# Mutating an antibody Fv against an ASCH domain protein

The target is an ASCH domain-containing protein from Desulfovibrionaceae.

Target sequence: MEIKALSVRQPFASQIVIGEKTIEWRSKPFNWRGPLVICASKSAIIELDNGKRLPVGVALGIVDVVGCRPMTRKDLVAACCEDYEDEMYGFAWELVSPREVVPVPVKGIVAPWPWRGPELTLCPGWHDRNVLDD

Starting antibody Fv: VH: QVQLVQSGAEVKKPGASVKVSCKASGYDFTYYLINWVRQAPGQGLEWMGWINIEFGKTNYAQKVQGRVTMTADTSTSTAYMDLRSLRSDDTAVYYCARAYRYRSYFSFAVWGQGTTVTVSS VL: DIVMTQTPLSLSVTPGQPASISCKSSQSLLDRWGRNLFYWYLQKPGQPPQLLIYKVSKRKSGVPDRFSGSGSGTDFTLKISRVEAEDVGIYYCMQALRRTFTFGQGTKVEIK

The two are predicted to dock like this:
Amino acid sequence: MEIKALSVRQPFASQIVIGEKTIEWRSKPFNWRGPLVICASKSAIIELDNGKRLPVGVALGIVDVVGCRPMTRKDLVAACCEDYEDEMYGFAWELVSPREVVPVPVKGIVAPWPWRGPELTLCPGWHDRNVLDD
Amino acid sequence: QVQLVQSGAEVKKPGASVKVSCKASGYDFTYYLINWVRQAPGQGLEWMGWINIEFGKTNYAQKVQGRVTMTADTSTSTAYMDLRSLRSDDTAVYYCARAYRYRSYFSFAVWGQGTTVTVSS
Amino acid sequence: DIVMTQTPLSLSVTPGQPASISCKSSQSLLDRWGRNLFYWYLQKPGQPPQLLIYKVSKRKSGVPDRFSGSGSGTDFTLKISRVEAEDVGIYYCMQALRRTFTFGQGTKVEIK
């Protein structure tokens, strides 16, 4: 089975794999339907209230891409972009079935691309235990 | 280390304006809200509003809506709170506080030292 | 607007004795994911407020285990199992629902 990968800046990468972000907002459409590995880029350092930082430079989880359509203002909440006030543009990539994995280091890859990394091990609750809880 | 450092004390007359600054360091300024909270002498904490640094969006408490403007300068990592048409009951210590900008992570874990604003005739 | 009501507003405690502070909200503080957006702060004399408890019951790093938070929906409680001199100050609850923030009136805790 072919699996694609996508590099996403924090906090959005973590929000996708824990199920808070169900819309990925991009300037280009995406024709792929199937499993997508979500990789946290190194571009944003986010420190949470508990003093922990969101992971970067790793694969964090897998989602399934089930649709792609023009982005609308109604999608901003699901995209975790509700404070955006400018003119709408681009495409809403519809994501379902988020599943966390044991993080795997990934070199700076600009998505989307075929996943050529090691086999990923599902790890439910990884963010809860390692990032979100003290 | 993460810090918020505020501008010094201000003495103003009724009808004037005051602009308090809050300089952030030790973290990525654009990915957080900056909240402003004030405390009149002997009184409790009163939330005044926040600014989302990345988008410039603001949300003001109803009591100060129309008199307050919150801004930020990302090049200096500095947030500003401008309160206009000052009254004697605006005398307070004004705090800035950092909050993460998404719903799940709203606690105010990092506070500035406070700026005393005195409004007297 | 969500109103936060603290009781008592003032509390005088013999050192080593327990203390309990109630905070009630005018509306449920559960978000759409079932989380209570509720926090406790302590303002010691002459200092800015500091985060004590987040998400109802989670202690901020460095907060002693004699502090505990509990509650859900509209009713929340902060307990101090044994009050010490360093615990004096004003305790505030805060709600964060609907991307606005409201503090309770504060509870002043003093040593007898």

The site lies mostly in loops. One target stretch, S43 to N50, mixes hydrophobic I46 and L48 with acidic E47 and D49. Further acidic groups come from E20, E82, D83, E85 and D133, while R9 supplies a positive charge and helical P11 and Q15 add packing surface.

Residues are numbered sequentially along each chain, not by an antibody convention. All structures and binding effects described here are computed predictions, not laboratory measurements.

## Light-chain R32Y

The starting design is the first running best. Its light-chain R32, in CDR-L1, only grazes target V77. In our computational screen, R32Y is predicted to weaken binding. The tyrosine cannot be placed reliably, and so faint an original contact does not explain the loss.

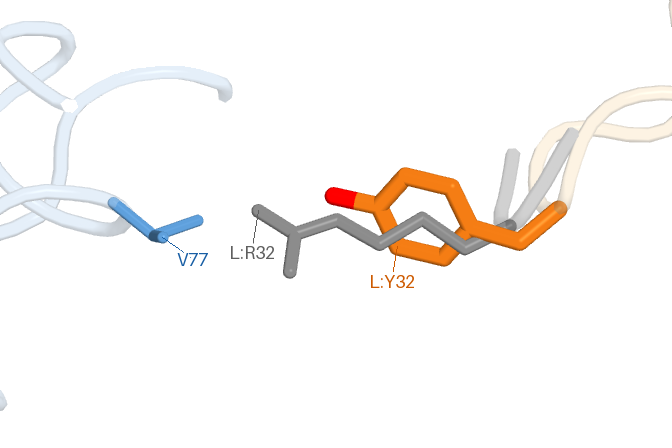
Light-chain R32Y near target V77, with the old side chain gray, the new one orange and target residues blue. Dashes in these pictures mark polar contacts in a single prediction; the discussion ignores those that don't recur across predictions.

## Heavy-chain A109E

Heavy-chain A109, in CDR-H3, rests against target D49. The A109E variant is predicted to bind the target worse. No dependable bound structure emerges, but a larger, negative side chain beside an aspartate plausibly brings crowding and repulsion.

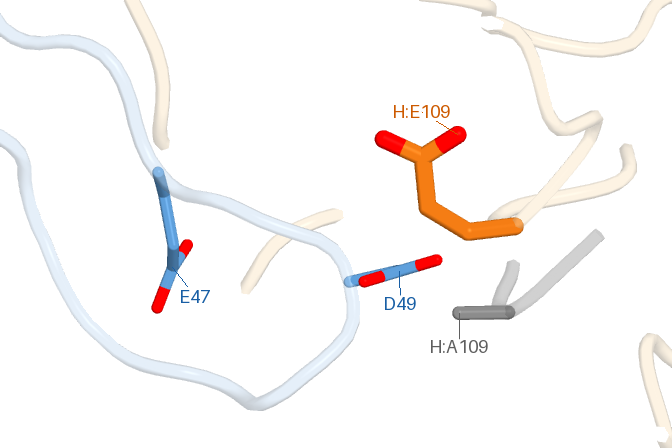
Heavy-chain A109E with target E47 and D49.

## Heavy-chain R98N

Heavy-chain R98, at the base of CDR-H3, makes marginal contact with target E47. With R98N, the binder's predicted hold on the target loosens. The new contacts are uncertain, though removing a positive charge near an acidic loop may cost some attraction.

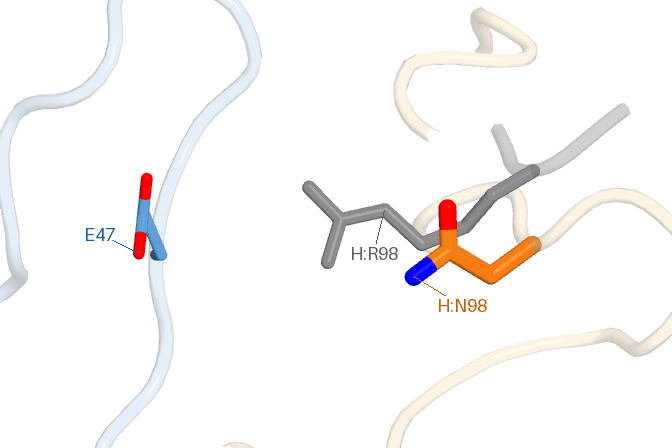
Heavy-chain R98N with target E47.

## Heavy-chain R98F

The same arginine near target E47 now becomes phenylalanine. In the R98F variant, the binder's modeled hold is weaker. The geometry is again unresolved. Since both polar and aromatic replacements fall behind, arginine's charge or its support of the loop may matter.

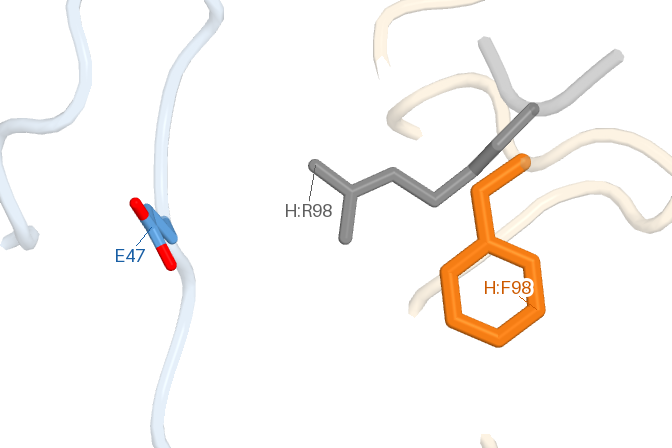
Heavy-chain R98F with target E47.

## Heavy-chain Y32N

Heavy-chain Y32, in CDR-H1, hydrogen-bonds to the backbone of target E47. Modeling suggests that Y32N, versus the running best, loosens binding. Asparagine's placement is uncertain, but it is probably too short to reach the backbone as tyrosine does.

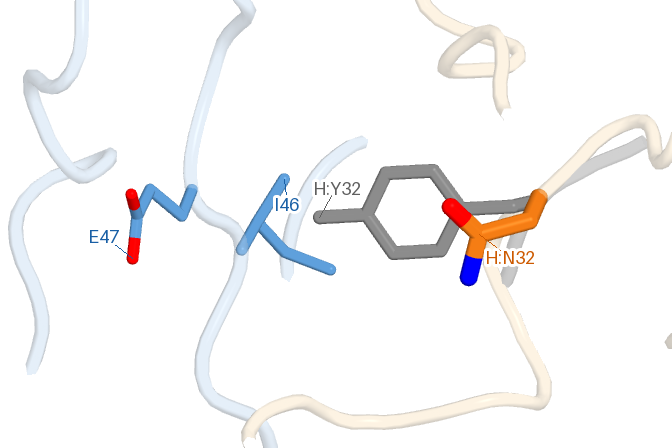
Heavy-chain Y32N with target I46 and E47.

## Light-chain R35N

Light-chain R35, in CDR-L1, forms a salt bridge with target E20. When R35N is introduced into the running best, predicted binding improves, and the mutation is carried forward.

The asparagine makes no lasting target contact. Elsewhere, light-chain Y54 meets target N50, and light-chain K55 pairs with target D134. Light-chain K58 trades its salt bridge with target D133 for a backbone hydrogen bond, and light-chain R99 stops packing against target E82. The benefit may come from this wider adjustment.

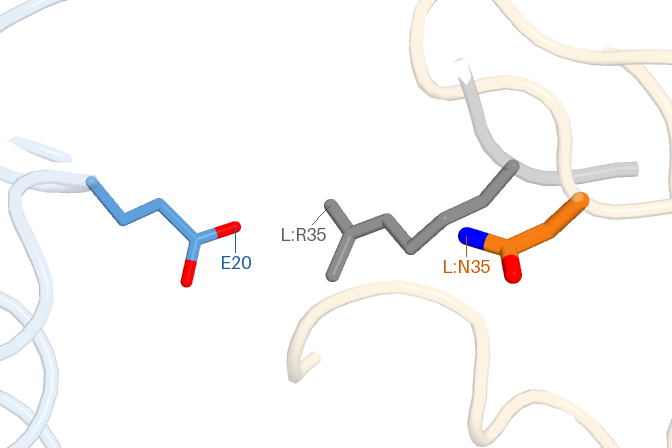
Light-chain R35N with target E20.

## Light-chain R99F

Light-chain R99, in CDR-L3, forms a salt bridge with target D83. Our computational screen predicts that R99F greatly weakens binding. No trustworthy bound arrangement results. The likely problem is a nonpolar ring facing acidic groups that previously had a positive partner.

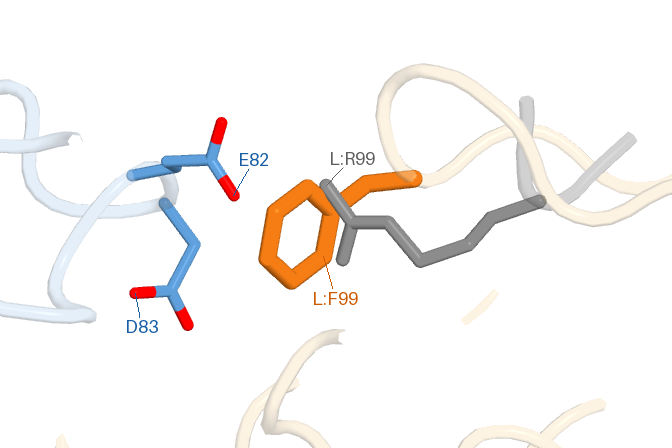
Light-chain R99F with target E82 and D83.

## Heavy-chain Y102R

Heavy-chain Y102, in CDR-H3, lies against target Q15. The Y102R variant is expected to bind far worse. Its contacts cannot be assigned with confidence, but flexible, charged arginine is probably a poor substitute for a flat ring against this helix.

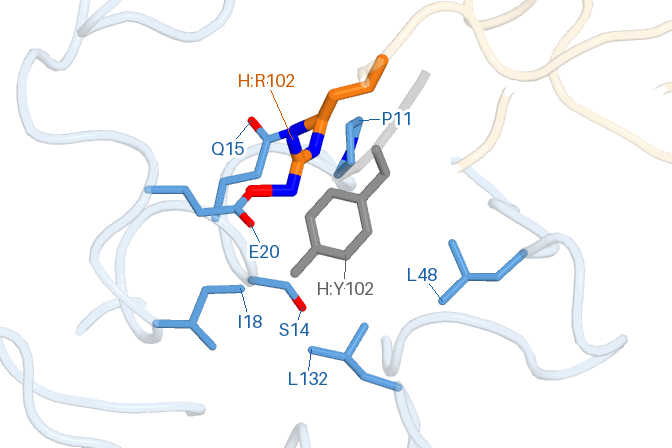
Heavy-chain Y102R with target residues including P11, Q15, E20 and L48.

## Heavy-chain Y100N

Heavy-chain Y100, in CDR-H3, presses against target I46 and L48. With Y100N, the computed hold on the target tightens greatly, and the mutation joins light-chain R35N in the running best.

The asparagine hydrogen-bonds to the backbone of target E47. Heavy-chain Y102 gains contact with target L48, and light-chain Y54 with target D49, although light-chain K58 loses its backbone bond. A small polar residue may satisfy the target loop's backbone while letting neighbors settle closer.

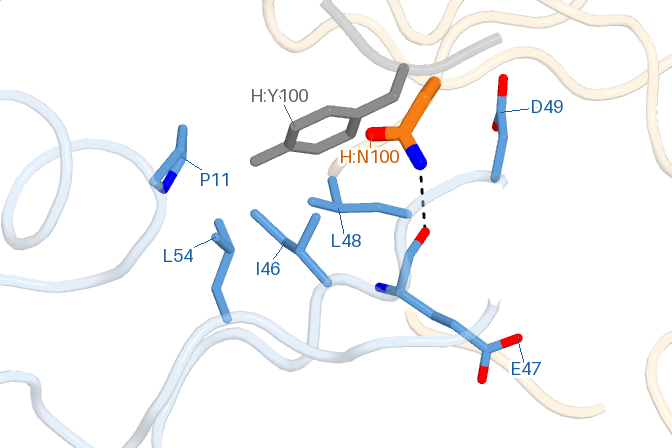
Heavy-chain Y100N with target residues including I46, E47, L48 and D49.

## Heavy-chain Y105L

Heavy-chain Y105, in CDR-H3, covers target L48 and D49 and hydrogen-bonds to target D134. In the Y105L variant, the predicted hold is much weaker. Leucine retains only the L48 contact, suggesting that hydrophobicity alone cannot serve this partly polar patch.

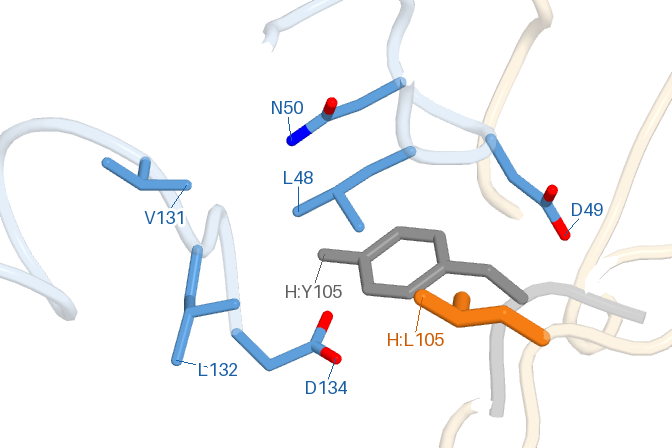
Heavy-chain Y105L with target residues including L48, D49 and D134.

## Heavy-chain R101N

Heavy-chain R101, in CDR-H3, sits close to another positive charge, target R9. The modeled complex suggests that R101N tightens binding relative to the running best, so it too is kept.

The asparagine merely brushes target D83, while heavy-chain K57 gains a salt bridge with target E85 and heavy-chain N100 settles against target L48. Relief of repulsion is the likely benefit: even on a largely acidic site, local charge matters.

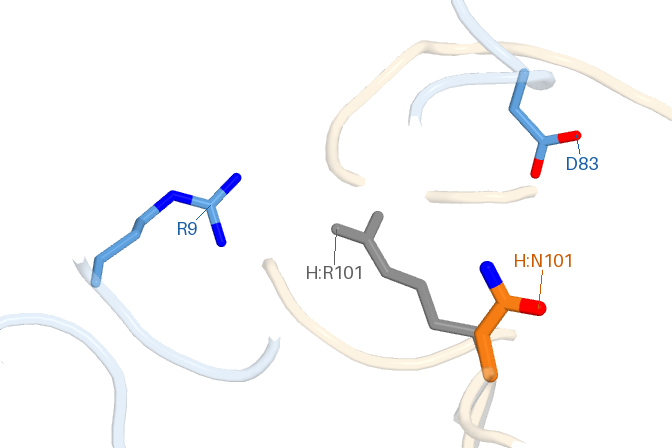
Heavy-chain R101N with target R9 and D83.

## Light-chain R99G

Light-chain R99 now forms salt bridges with target E82 and D83. When R99G enters the running best, predicted binding declines. Glycine has no stable target contact. New salt bridges link heavy-chain K57 to target D83, and heavy-chain R103 and light-chain K55 to target D134, but apparently do not compensate. As with R99F, the lost charge probably matters.

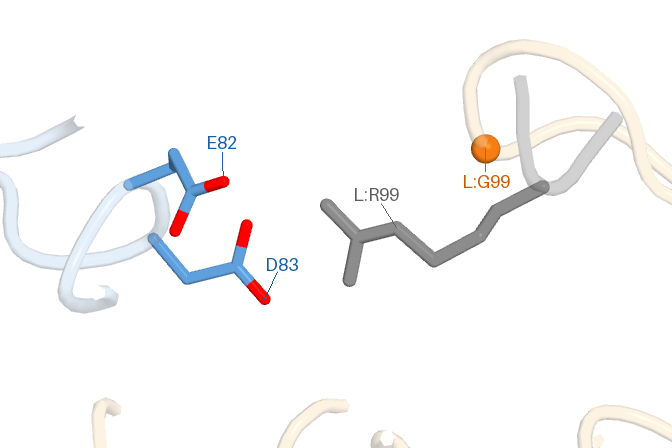
Light-chain R99G with target E82 and D83.

## Heavy-chain Y102S

Heavy-chain Y102 now contacts target P11, Q15 and L48. In our computational screen, Y102S is predicted to weaken binding sharply. Serine hydrogen-bonds to target Q15 and E20, and, among other shifts, heavy-chain Y105 loses its packing against target D49. Together with Y102R, this suggests that polar groups cannot replace the ring's packing.

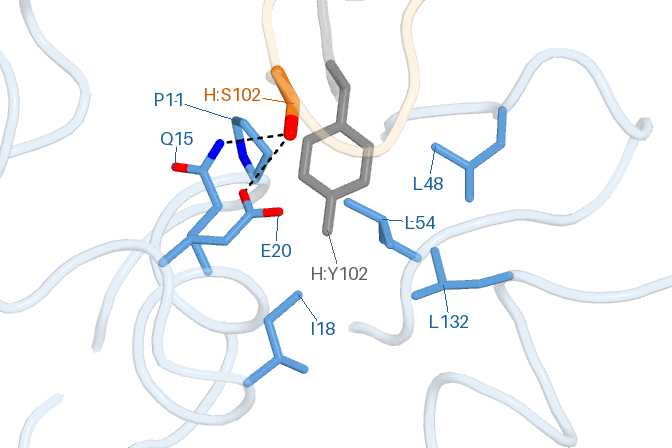
Heavy-chain Y102S with target residues including P11, Q15, E20 and L48.

## Heavy-chain Y105G

Heavy-chain Y105 now spans target L48, D49 and L132 and hydrogen-bonds to the backbone of target D133. The Y105G variant is predicted to bind worse. Glycine scarcely reaches D49. Heavy-chain D28 also loses its bond to the target I45 backbone, and heavy-chain N100 its contact with target L48. Both replacements tried here point to a need for tyrosine's reach and hydroxyl.

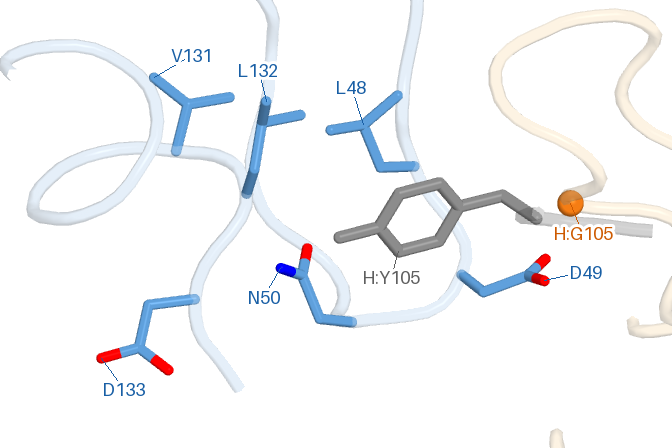
Heavy-chain Y105G with target residues including L48, D49, L132 and D133.

## Heavy-chain R103Y

Heavy-chain R103, in CDR-H3, lies along target E20 and L132 and forms a salt bridge with E20. With R103Y, the modeled hold loosens.

Tyrosine hydrogen-bonds to the target backbone at P11 and Q15 and touches target Q15, I18, E20, L48, L54 and L132. However, heavy-chain Y102 shifts from target Q15 and L48 to I46. The lost salt bridge and disturbed neighbor may outweigh the broader contact.

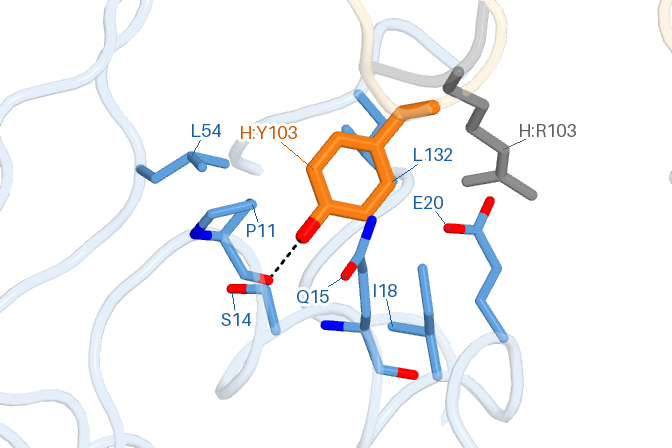
Heavy-chain R103Y with target residues including P11, Q15, E20 and L132.

## Heavy-chain N100W

Heavy-chain N100 hydrogen-bonds to target D49 and the E47 backbone and rests on target L48. In the N100W variant, the predicted hold is far weaker.

Tryptophan contacts target P11, I46, L48 and L54 but makes neither hydrogen bond. Heavy-chain Y102 leaves target P11 and L48 for E20, and heavy-chain D28 loses its backbone bond. Like the original tyrosine, a bulky ring seems to suit this position less well than a compact amide.

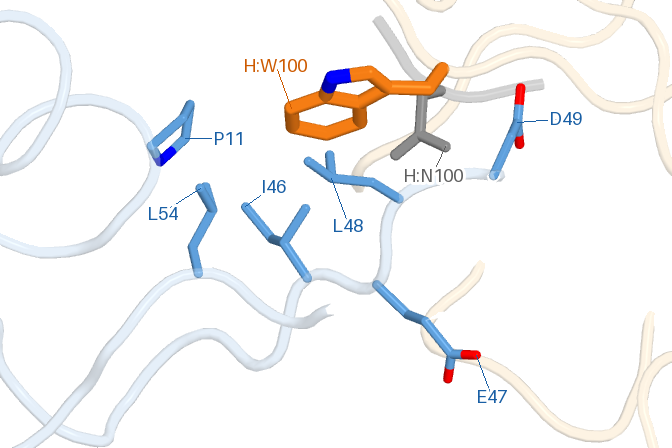
Heavy-chain N100W with target P11, I46, E47, L48, D49 and L54.

## Light-chain R35N with heavy-chain Y100N/R101N

The best design overall combines these three mutations and is predicted to bind far better than the start.

Final sequence: VH: QVQLVQSGAEVKKPGASVKVSCKASGYDFTYYLINWVRQAPGQGLEWMGWINIEFGKTNYAQKVQGRVTMTADTSTSTAYMDLRSLRSDDTAVYYCARANNYRSYFSFAVWGQGTTVTVSS VL: DIVMTQTPLSLSVTPGQPASISCKSSQSLLDRWGNNLFYWYLQKPGQPPQLLIYKVSKRKSGVPDRFSGSGSGTDFTLKISRVEAEDVGIYYCMQALRRTFTFGQGTKVEIK

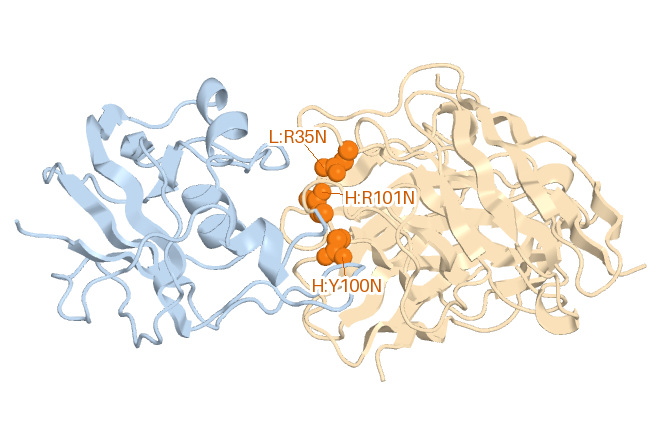
The whole final complex, with the target pale blue, the binder pale orange and side chains that differ from the start as orange spheres.

## What this target wants from a binder

The predictions favor a CDR-H3 that engages the target loop around L48 through both packing and hydrogen bonds. Heavy-chain position 100 prefers a small polar asparagine, while positions 102 and 105 prefer tyrosine. Heavy-chain Y32 adds a bond to the same loop's backbone.

Charge preferences are local. Arginine is favored at light-chain 99, facing target E82 and D83, at heavy-chain 103, facing target E20, and, despite little contact, at heavy-chain 98 and light-chain 32. Neutral asparagine is favored over arginine at heavy-chain 101, near target R9, and at light-chain 35.

The predictions argue against bulky rings at heavy-chain 100, glutamate at heavy-chain 109 beside target D49, and giving up the tyrosines at heavy-chain 102 and 105.